Mutating a minibinder against a Natronoarchaeum protein

The target is a halobacterial output domain-containing protein from Natronoarchaeum.

Target sequence: MQLLVNAADDRTGTDDDLPIDARIAEAVAEAKGVDALDLDPMYGVIDPDALDAAVRSMGPEGSVAFEYEGVSVTVTGDGRIDVDRPS

Starting binder: KKIKRIRIYLHFPRKNDEEDRDLLIEFAKELIEKLIRRYEEDDEDVEIEVIVRVKGRDGSEDIFRFFRKRRR

Folding the sequences together gives this model.
């Protein structure tokens, strides 16, 4: 009887330790209504390792903003990702 | 062919003084250099702009713009 709870929690309950580029790609894909695998690689706009280092260095009040796949992406230093389609 | 245009905005809160600012400026320069190197092999012209905004303790902002064009 407890199988569903344990399996789901153990596998899907893992905190989001995904690399920041994967998290951004998912947010952008969702905003565009496409699969994340259909997006161009983010490193063509910004180095994901450099982005991660900048976000970690700036603290929770800082942010990085760039345009990716026609979507405005803002990443705050606390790791929050906001996306906004222009127009 | 296409011109690749890349624009990145960095917004840093200033927690301390000039040493934090200098480190952030060097980081912005490193970002530009990495992007230029990543496109070294391409035939496309690349325009990269990195804008760094550092918020001062009294609410003032310092703005630094770094712009590079790469052409064959």
């Amino acid at each position: 009887m407890q199988l569903l709870v344990n399996a789901a929690d153990d596998r899907t309950g893992t905190d989001d330790d995904l690399p920041i580029d994967a998290r951004i790609a998912e947010a952008v894909a969702e905003a565009k209504g496409v699969d994340a695998l259909d997006l161009d690689p983010m490193y063509g706009v910004i180095d994901p390792d450099a982005l991660d280092a900048a976000v970690r260095s700036m603290g929770p009040e800082g942010s990085v903003a760039f345009e990716y796949e026609g979507v405005s992406v803002t990443v705050t230093g606390d790791g929050r990702i906001d996306v906004d389609r222009p127009s | 062919k296409k011109i690749k245009r890349i624009r990145i905005y960095l917004h840093f809160p200033r927690k301390n003084d000039e040493e934090d600012r200098d480190l952030l400026i060097e980081f912005a320069k490193e970002l530009i250099e990495k992007l230029i190197r990543r496109y070294e092999e391409d035939d496309e012209d690349v325009e990269i702009e990195v804008i760094v905004r550092v918020k001062g303790r009294d609410g003032s902002e310092d703005i630094f713009r770094f712009f590079r064009k790469r052409r064959r």

All structures and binding effects here are predictions from evaluating modelled interfaces, not measurements.

The first mutant changes lysine 34 to serine in the binder's first helix, where the lysine only grazes target Asp47. It is predicted to improve binding and becomes the incumbent. Serine makes similarly faint contact, while binder Leu35 gains packing on target Val45 and binder His11 loses packing on target Ser63. The shorter side chain may let the helix settle differently.

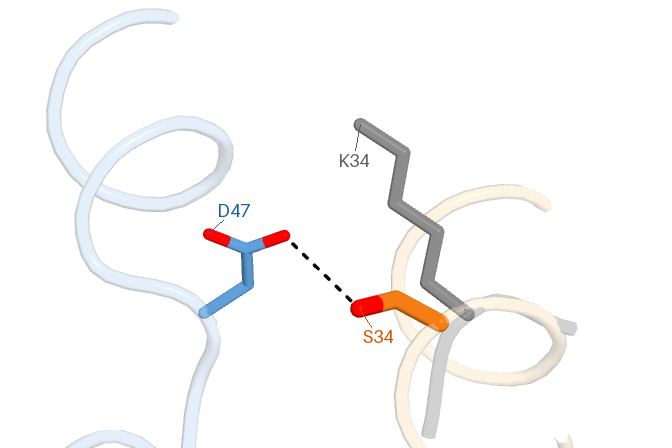
Lysine 34 to serine beside target Asp47, with the old side chain gray, the new one orange and target residues blue. Each close-up shows one of several predicted models, with close polar atoms joined by dashes; only those that persist from model to model count as bonds in the text.

Next, serine 34, still at the fringe of target Asp47, goes to arginine. This is predicted to impair binding, so serine stays. Arginine forms a salt bridge with Asp47, but binder Leu31 loses target Ala50, and binder Phe27 shifts from target Ala53 to Ala50. In this setting, the altered packing may cost more than the charge pair returns.

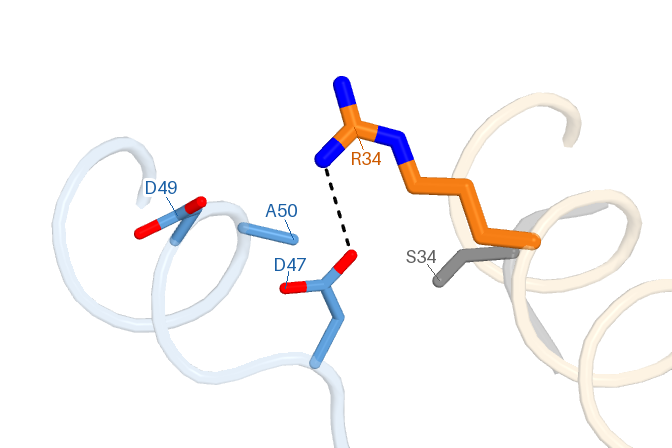
Serine 34 to arginine, with target Asp47, Asp49 and Ala50.

Lysine 4 to tyrosine is paired with leucine 35 to tryptophan. The lysine, on the binder's first strand, brushes target Gly44, and the leucine rests on target Val45. By the model, this mutant is far less likely to bind, and it is dropped. No reliable pose emerges. Tryptophan may crowd the leucine's site, though either mutation could be responsible.

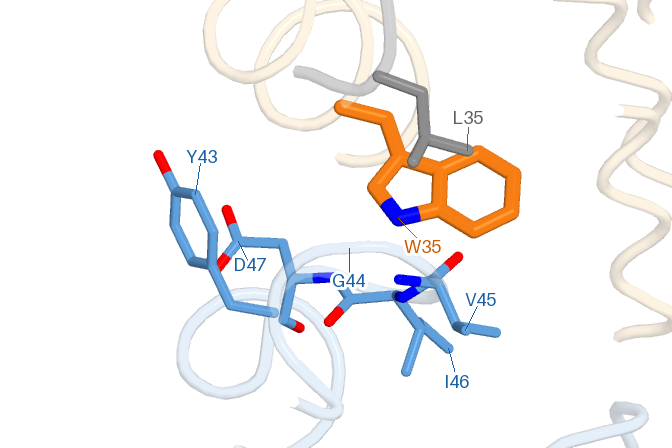
Leucine 35 to tryptophan, with target residues Tyr43 through Asp47.

Leucine 10 to phenylalanine and leucine 35 to tyrosine replace a strand contact with target Val64 and the helix contact with target Val45. The pair is predicted to diminish binding sharply, and both leucines stay. The model cannot place this binder with confidence, perhaps because rigid rings fit poorly in one or both sites.

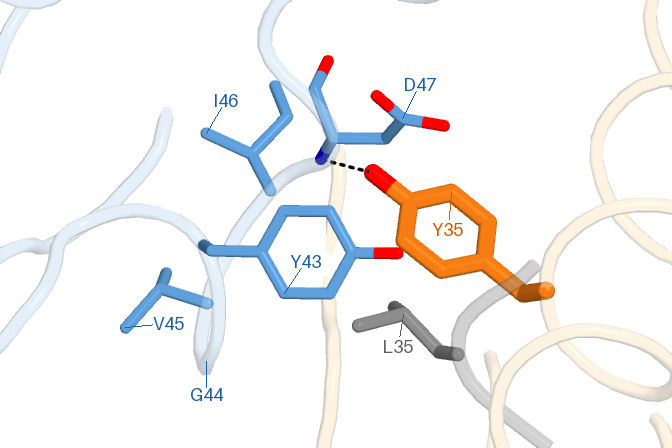
Leucine 35 to tyrosine, with target residues Tyr43 through Asp47.

Another mutant combines leucine 10 to arginine with histidine 11 to phenylalanine. The leucine touches target Val64, and the histidine's backbone hydrogen-bonds to that of target Ser63. It is predicted to impair binding severely and is set aside. The pose is uncertain, but putting a charge against a hydrophobic surface is a plausible cost.

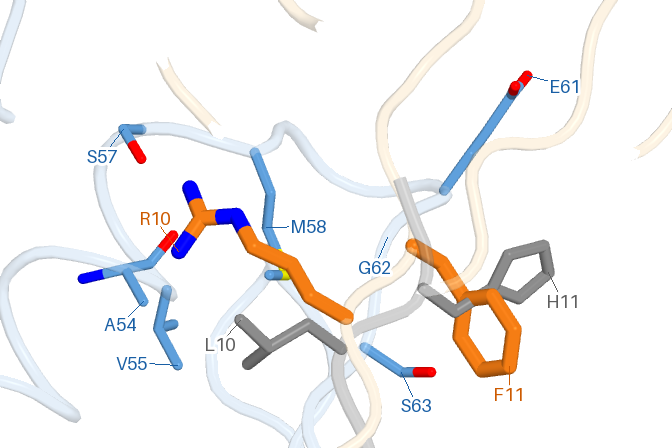
Leucine 10 to arginine and histidine 11 to phenylalanine, laid onto the earlier pose near target Met58, Gly62 and Ser63.

Histidine 11 to phenylalanine returns with arginine 38 to leucine. The histidine pairs through its backbone with target Ser63, while the arginine, on the first helix, lies against target Tyr43. This mutant is much less likely to bind, by the model, and the incumbent holds. Again there is no dependable pose. Both mutations make polar positions hydrophobic, and their effects cannot be separated.

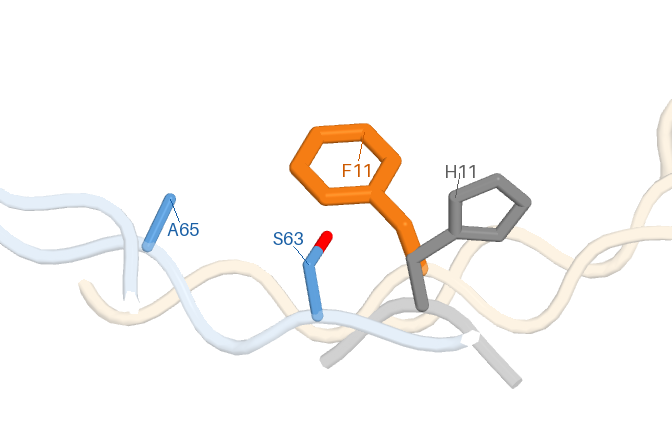
Histidine 11 to phenylalanine, with target Ser63 and Ala65.

Arginine 21 to lysine and leucine 31 to methionine both fall in the first helix. The arginine has no lasting target contact, and the leucine sits on target Ile46 and Ala50. The pair is predicted to boost binding, and both mutations enter the incumbent. Lysine also makes no stable contact, and methionine keeps the same partners. Its flexibility may give a better fit, but the contacts do not explain the gain or assign it to either mutation.

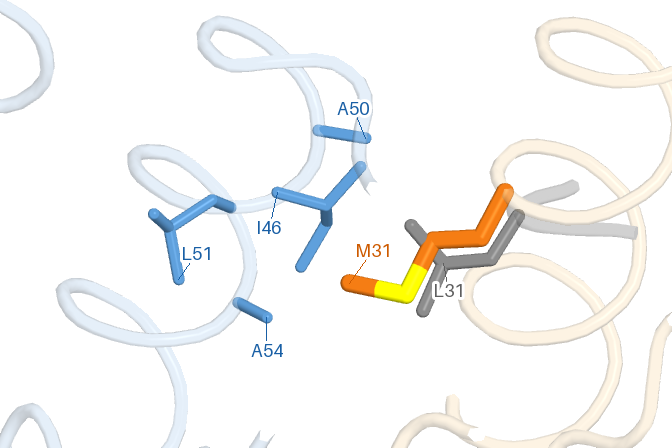
Leucine 31 to methionine, with target Ile46, Ala50, Leu51 and Ala54.

Histidine 11 to glutamine comes with leucine 35 to methionine, at the positions that meet the target's Ser63 backbone and Val45, respectively. The mutant is predicted to diminish binding greatly and is not kept. Glutamine preserves the backbone bond, methionine moves to target Ile46, and binder Arg38 gains a salt bridge with target Asp47. Losing the Val45 contact may matter, and the added charge pair does not rescue the design.

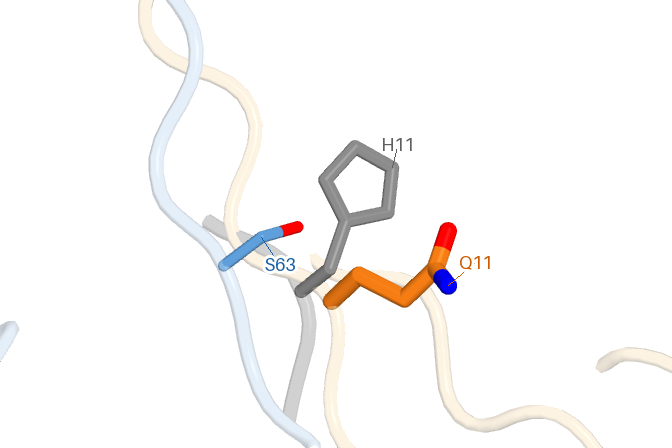
Histidine 11 to glutamine beside target Ser63.

Serine 34 to arginine is now combined with arginine 38 to glutamate. In this incumbent the serine touches and hydrogen-bonds to target Asp47, and the arginine leans on target Tyr43. The model makes this mutant far less likely to bind, so it is discarded. Arg34 forms its salt bridge with Asp47, but Glu38 hardly reaches Tyr43, and binder Phe27 loses target Ser57. A negative charge near this acidic part of the target probably adds to the cost.

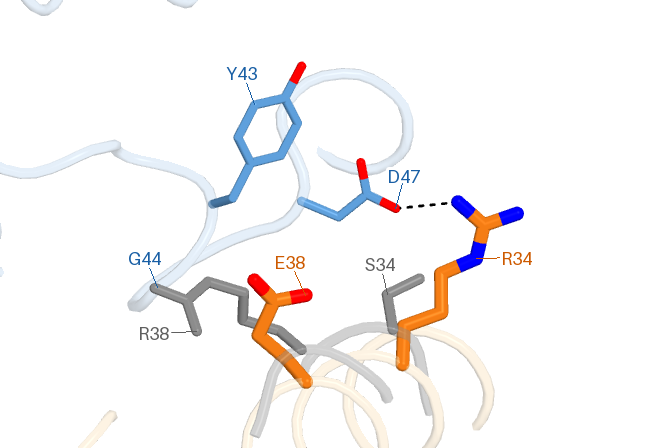
Serine 34 to arginine and arginine 38 to glutamate, with target Tyr43, Gly44 and Asp47.

On the first strand, isoleucine 8 to alanine and phenylalanine 12 to leucine alter the residues covering target Ile46 and Met58, respectively. They are predicted to impair binding heavily, and neither is retained. The model finds no convincing arrangement of the chains. Both side chains shrink, which probably removes useful hydrophobic packing.

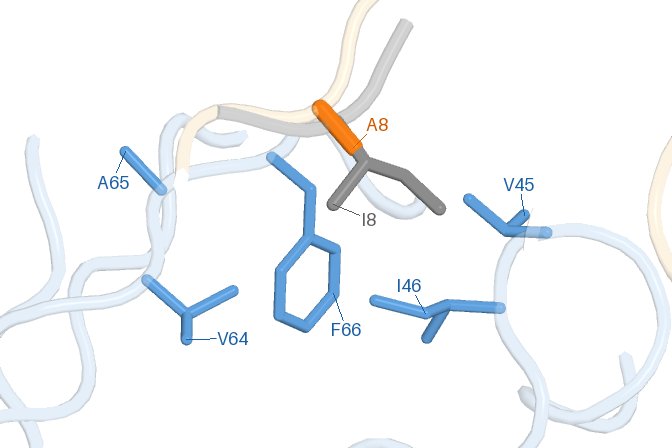
Isoleucine 8 to alanine, with target Val45, Ile46, Val64 and Phe66.

Lysine 4 to arginine is tested with leucine 23 to alanine, in the first helix. The old residues only skim target Gly44 and Ser57, respectively. Predicted binding is essentially unchanged, and the incumbent stays. Neither replacement holds a target contact, which suggests that these faint contacts contribute little.

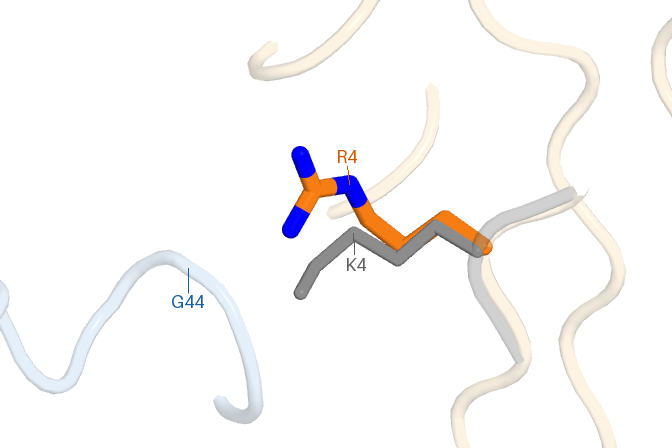
Lysine 4 to arginine near target Gly44.

Tyrosine 9 to aspartate accompanies methionine 31 to histidine. The tyrosine lies against target Ala65 and shares a backbone hydrogen bond with it, while the methionine covers target Ile46 and Ala50. This mutant is predicted to diminish binding steeply and is dropped. No pose is trustworthy. Aspartate is a poor strand former and histidine brings polarity to a nonpolar patch, so either could be at fault.

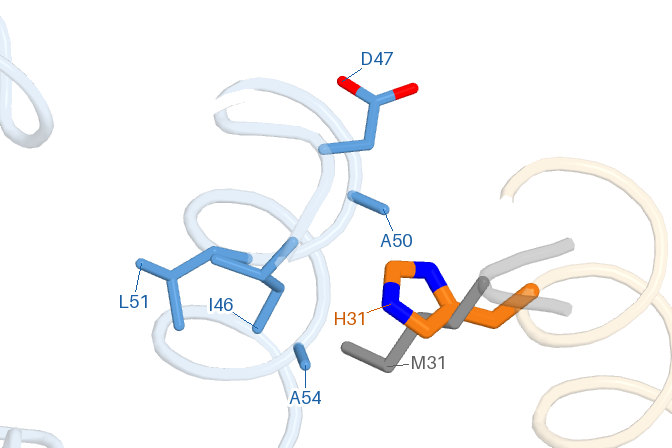
Methionine 31 to histidine, with target Ile46, Asp47, Ala50 and Ala54.

Phenylalanine 12 to methionine and leucine 35 to methionine change the side chains on target Met58 and Val45, respectively. By the model, the mutant is less likely to bind, and it is not carried forward. Met12 still touches Met58, and Met35 spreads across target Gly44, Val45 and Ile46. Broader contact need not mean a better fit, and losing the ring at position 12 may also count.

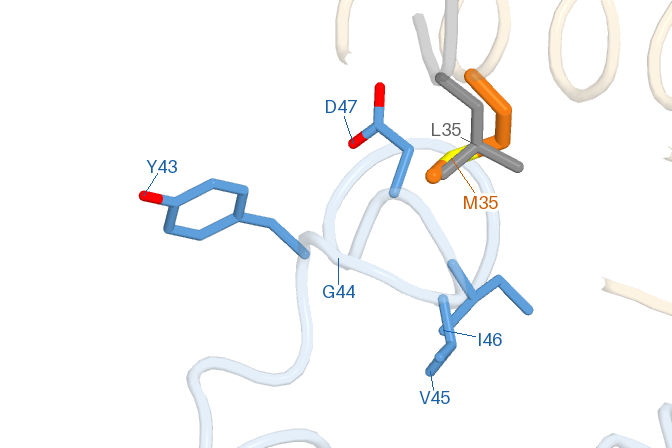
Leucine 35 to methionine, with target residues Tyr43 through Asp47.

Proline 13 to glutamine changes the end of the first strand, where the proline meets the target loop at Glu61 and Gly62. The mutant is about as likely to bind, by the model, and proline stays. Glutamine keeps Glu61 but loses Gly62, suggesting some tolerance at this edge.

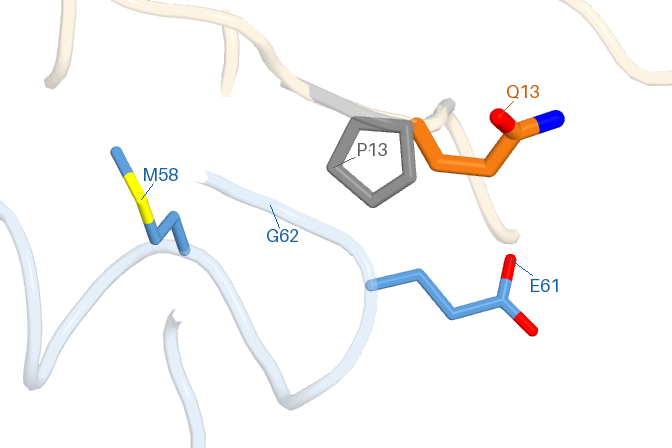
Proline 13 to glutamine, with target Met58, Glu61 and Gly62.

Phenylalanine 12 to tryptophan is paired with serine 34 to arginine. The phenylalanine rests on target Met58, and the serine hydrogen-bonds to target Asp47. The pair is predicted to improve binding and becomes the incumbent. Tryptophan stays on Met58, and arginine packs against Asp47 with a salt bridge. Binder Leu10 now also reaches Met58, and binder Lys15 hydrogen-bonds to that residue's backbone. Since arginine alone was unfavorable earlier, the larger ring may drive the gain, but the background has changed too, and neither mutation is isolated here.

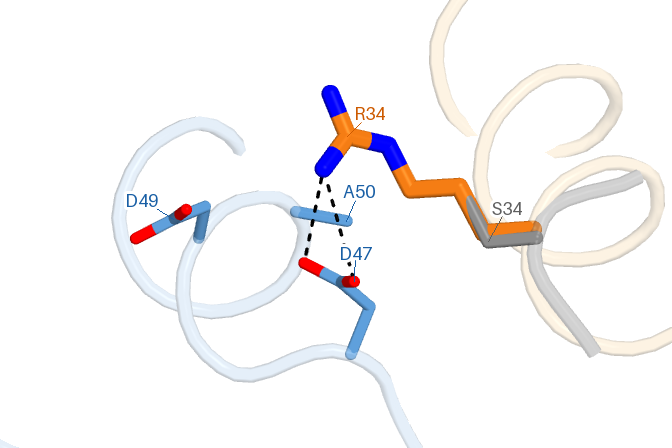
Serine 34 to arginine, with target Asp47, Asp49 and Ala50.

Tryptophan 12 to tyrosine and methionine 31 to isoleucine replace the contacts with target Met58 and Ala50, respectively. They are predicted to impair binding, so the incumbent stands. Tyrosine retains Met58, but binder Pro13 and Lys15 both lose it, and isoleucine touches target Ile46 instead of Ala50. The smaller ring may support the contacts around Met58 less well, though the shift at position 31 could also contribute.

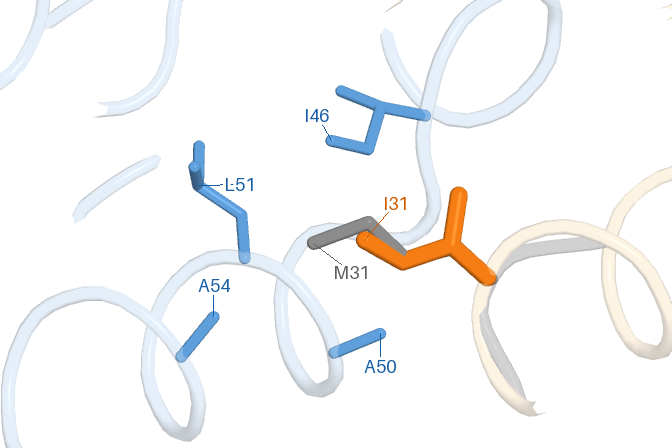
Methionine 31 to isoleucine, with target Ile46, Ala50, Leu51 and Ala54.

Leucine 10 to aspartate comes with leucine 23 to glutamate. Leu10 spans target Met58 and Val64, whereas Leu23 just brushes target Ser57. The mutant is far less likely to bind, by the model, and is rejected. It has no well-defined pose. Burying a charge at position 10 is the likelier problem, although both mutations add negative charge against an acidic target.

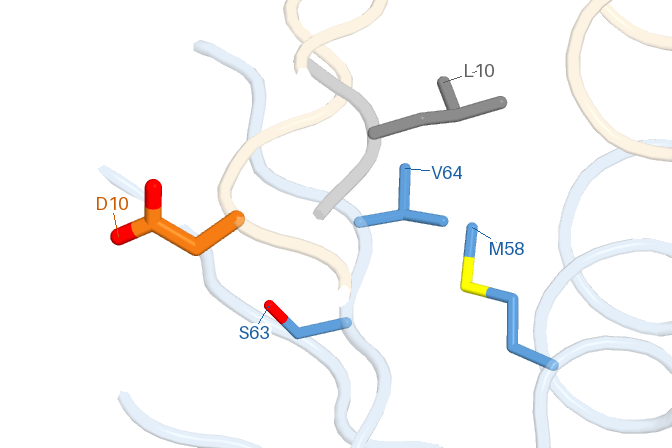
Leucine 10 to aspartate, laid onto the earlier pose with target Met58, Ser63 and Val64.

Lysine 15 to isoleucine, in a binder loop, is combined with leucine 35 to tyrosine. The lysine hydrogen-bonds to the backbone of target Met58, and the leucine sits on target Val45. The pair is predicted to diminish binding drastically and is not kept. Isoleucine loses the bond, while tyrosine keeps Val45 and hydrogen-bonds to the backbone of target Glu67. The pose shifts, pulling binder Ile6, Ile8 and Leu10 off target Val45, Ile46 and Met58, respectively. New contacts, including binder Ile8 with target Phe66, apparently do not compensate.

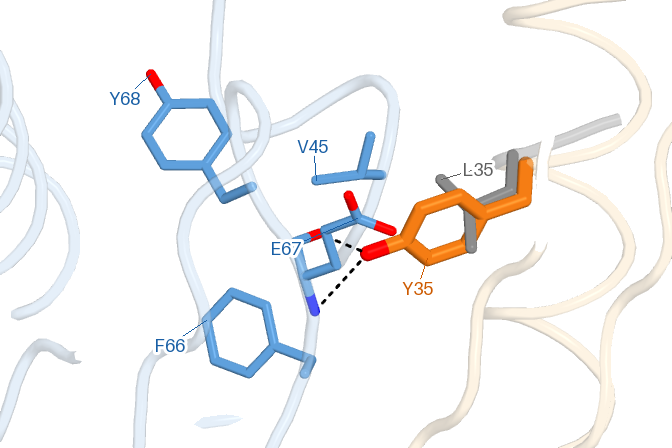
Leucine 35 to tyrosine, with the old binder laid onto the new pose beside target Val45, Phe66, Glu67 and Tyr68.

The best design overall carries phenylalanine 12 to tryptophan, arginine 21 to lysine, leucine 31 to methionine and lysine 34 to arginine. It has a confidently modelled interface and is predicted to bind far better than the start.

Final binder: KKIKRIRIYLHWPRKNDEEDKDLLIEFAKEMIERLIRRYEEDDEDVEIEVIVRVKGRDGSEDIFRFFRKRRR

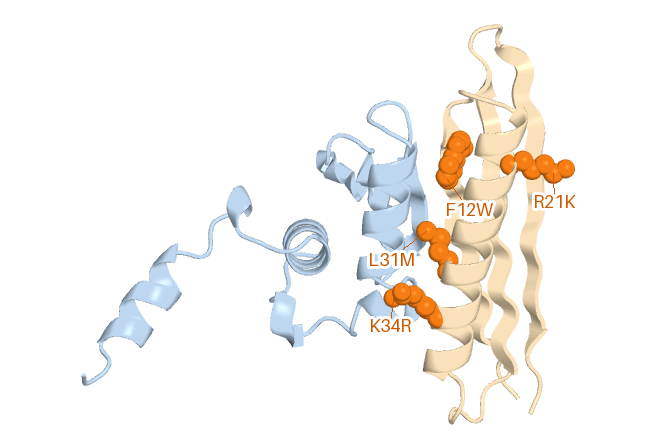
The final complex, with the target pale blue, the binder pale orange and side chains that differ from the start as orange spheres.

For this target, the predictions favor a binder strand whose backbone pairs with target Ser63 and Ala65, here through His11 and Tyr9. Along it, aliphatic Ile6, Ile8 and Leu10 cover target Val45, Ile46 and Val64. A large aromatic at binder position 12, tryptophan in the best design, covers target Met58, supported by Leu10, Pro13 and a hydrogen bond from Lys15.

On the binder helix, the predictions favor nonpolar Phe27 and Met31 over the target's alanine-rich surface, and leucine at 35 against target Val45. Binder Arg38 and Tyr39 meet target Tyr43 and Gly44. Position 34 can face target Asp47 with serine or arginine, but arginine comes out ahead only alongside Trp12. Binder positions 4, 13 and 23 tolerate some change.

The predictions argue against charge at binder position 10, acid at 9 or 38, smaller side chains at 8 or 12, and replacing His11 or Leu35, although all of these come from paired mutations. An added salt bridge is not enough by itself, and the favored designs also preserve the hydrophobic packing around it.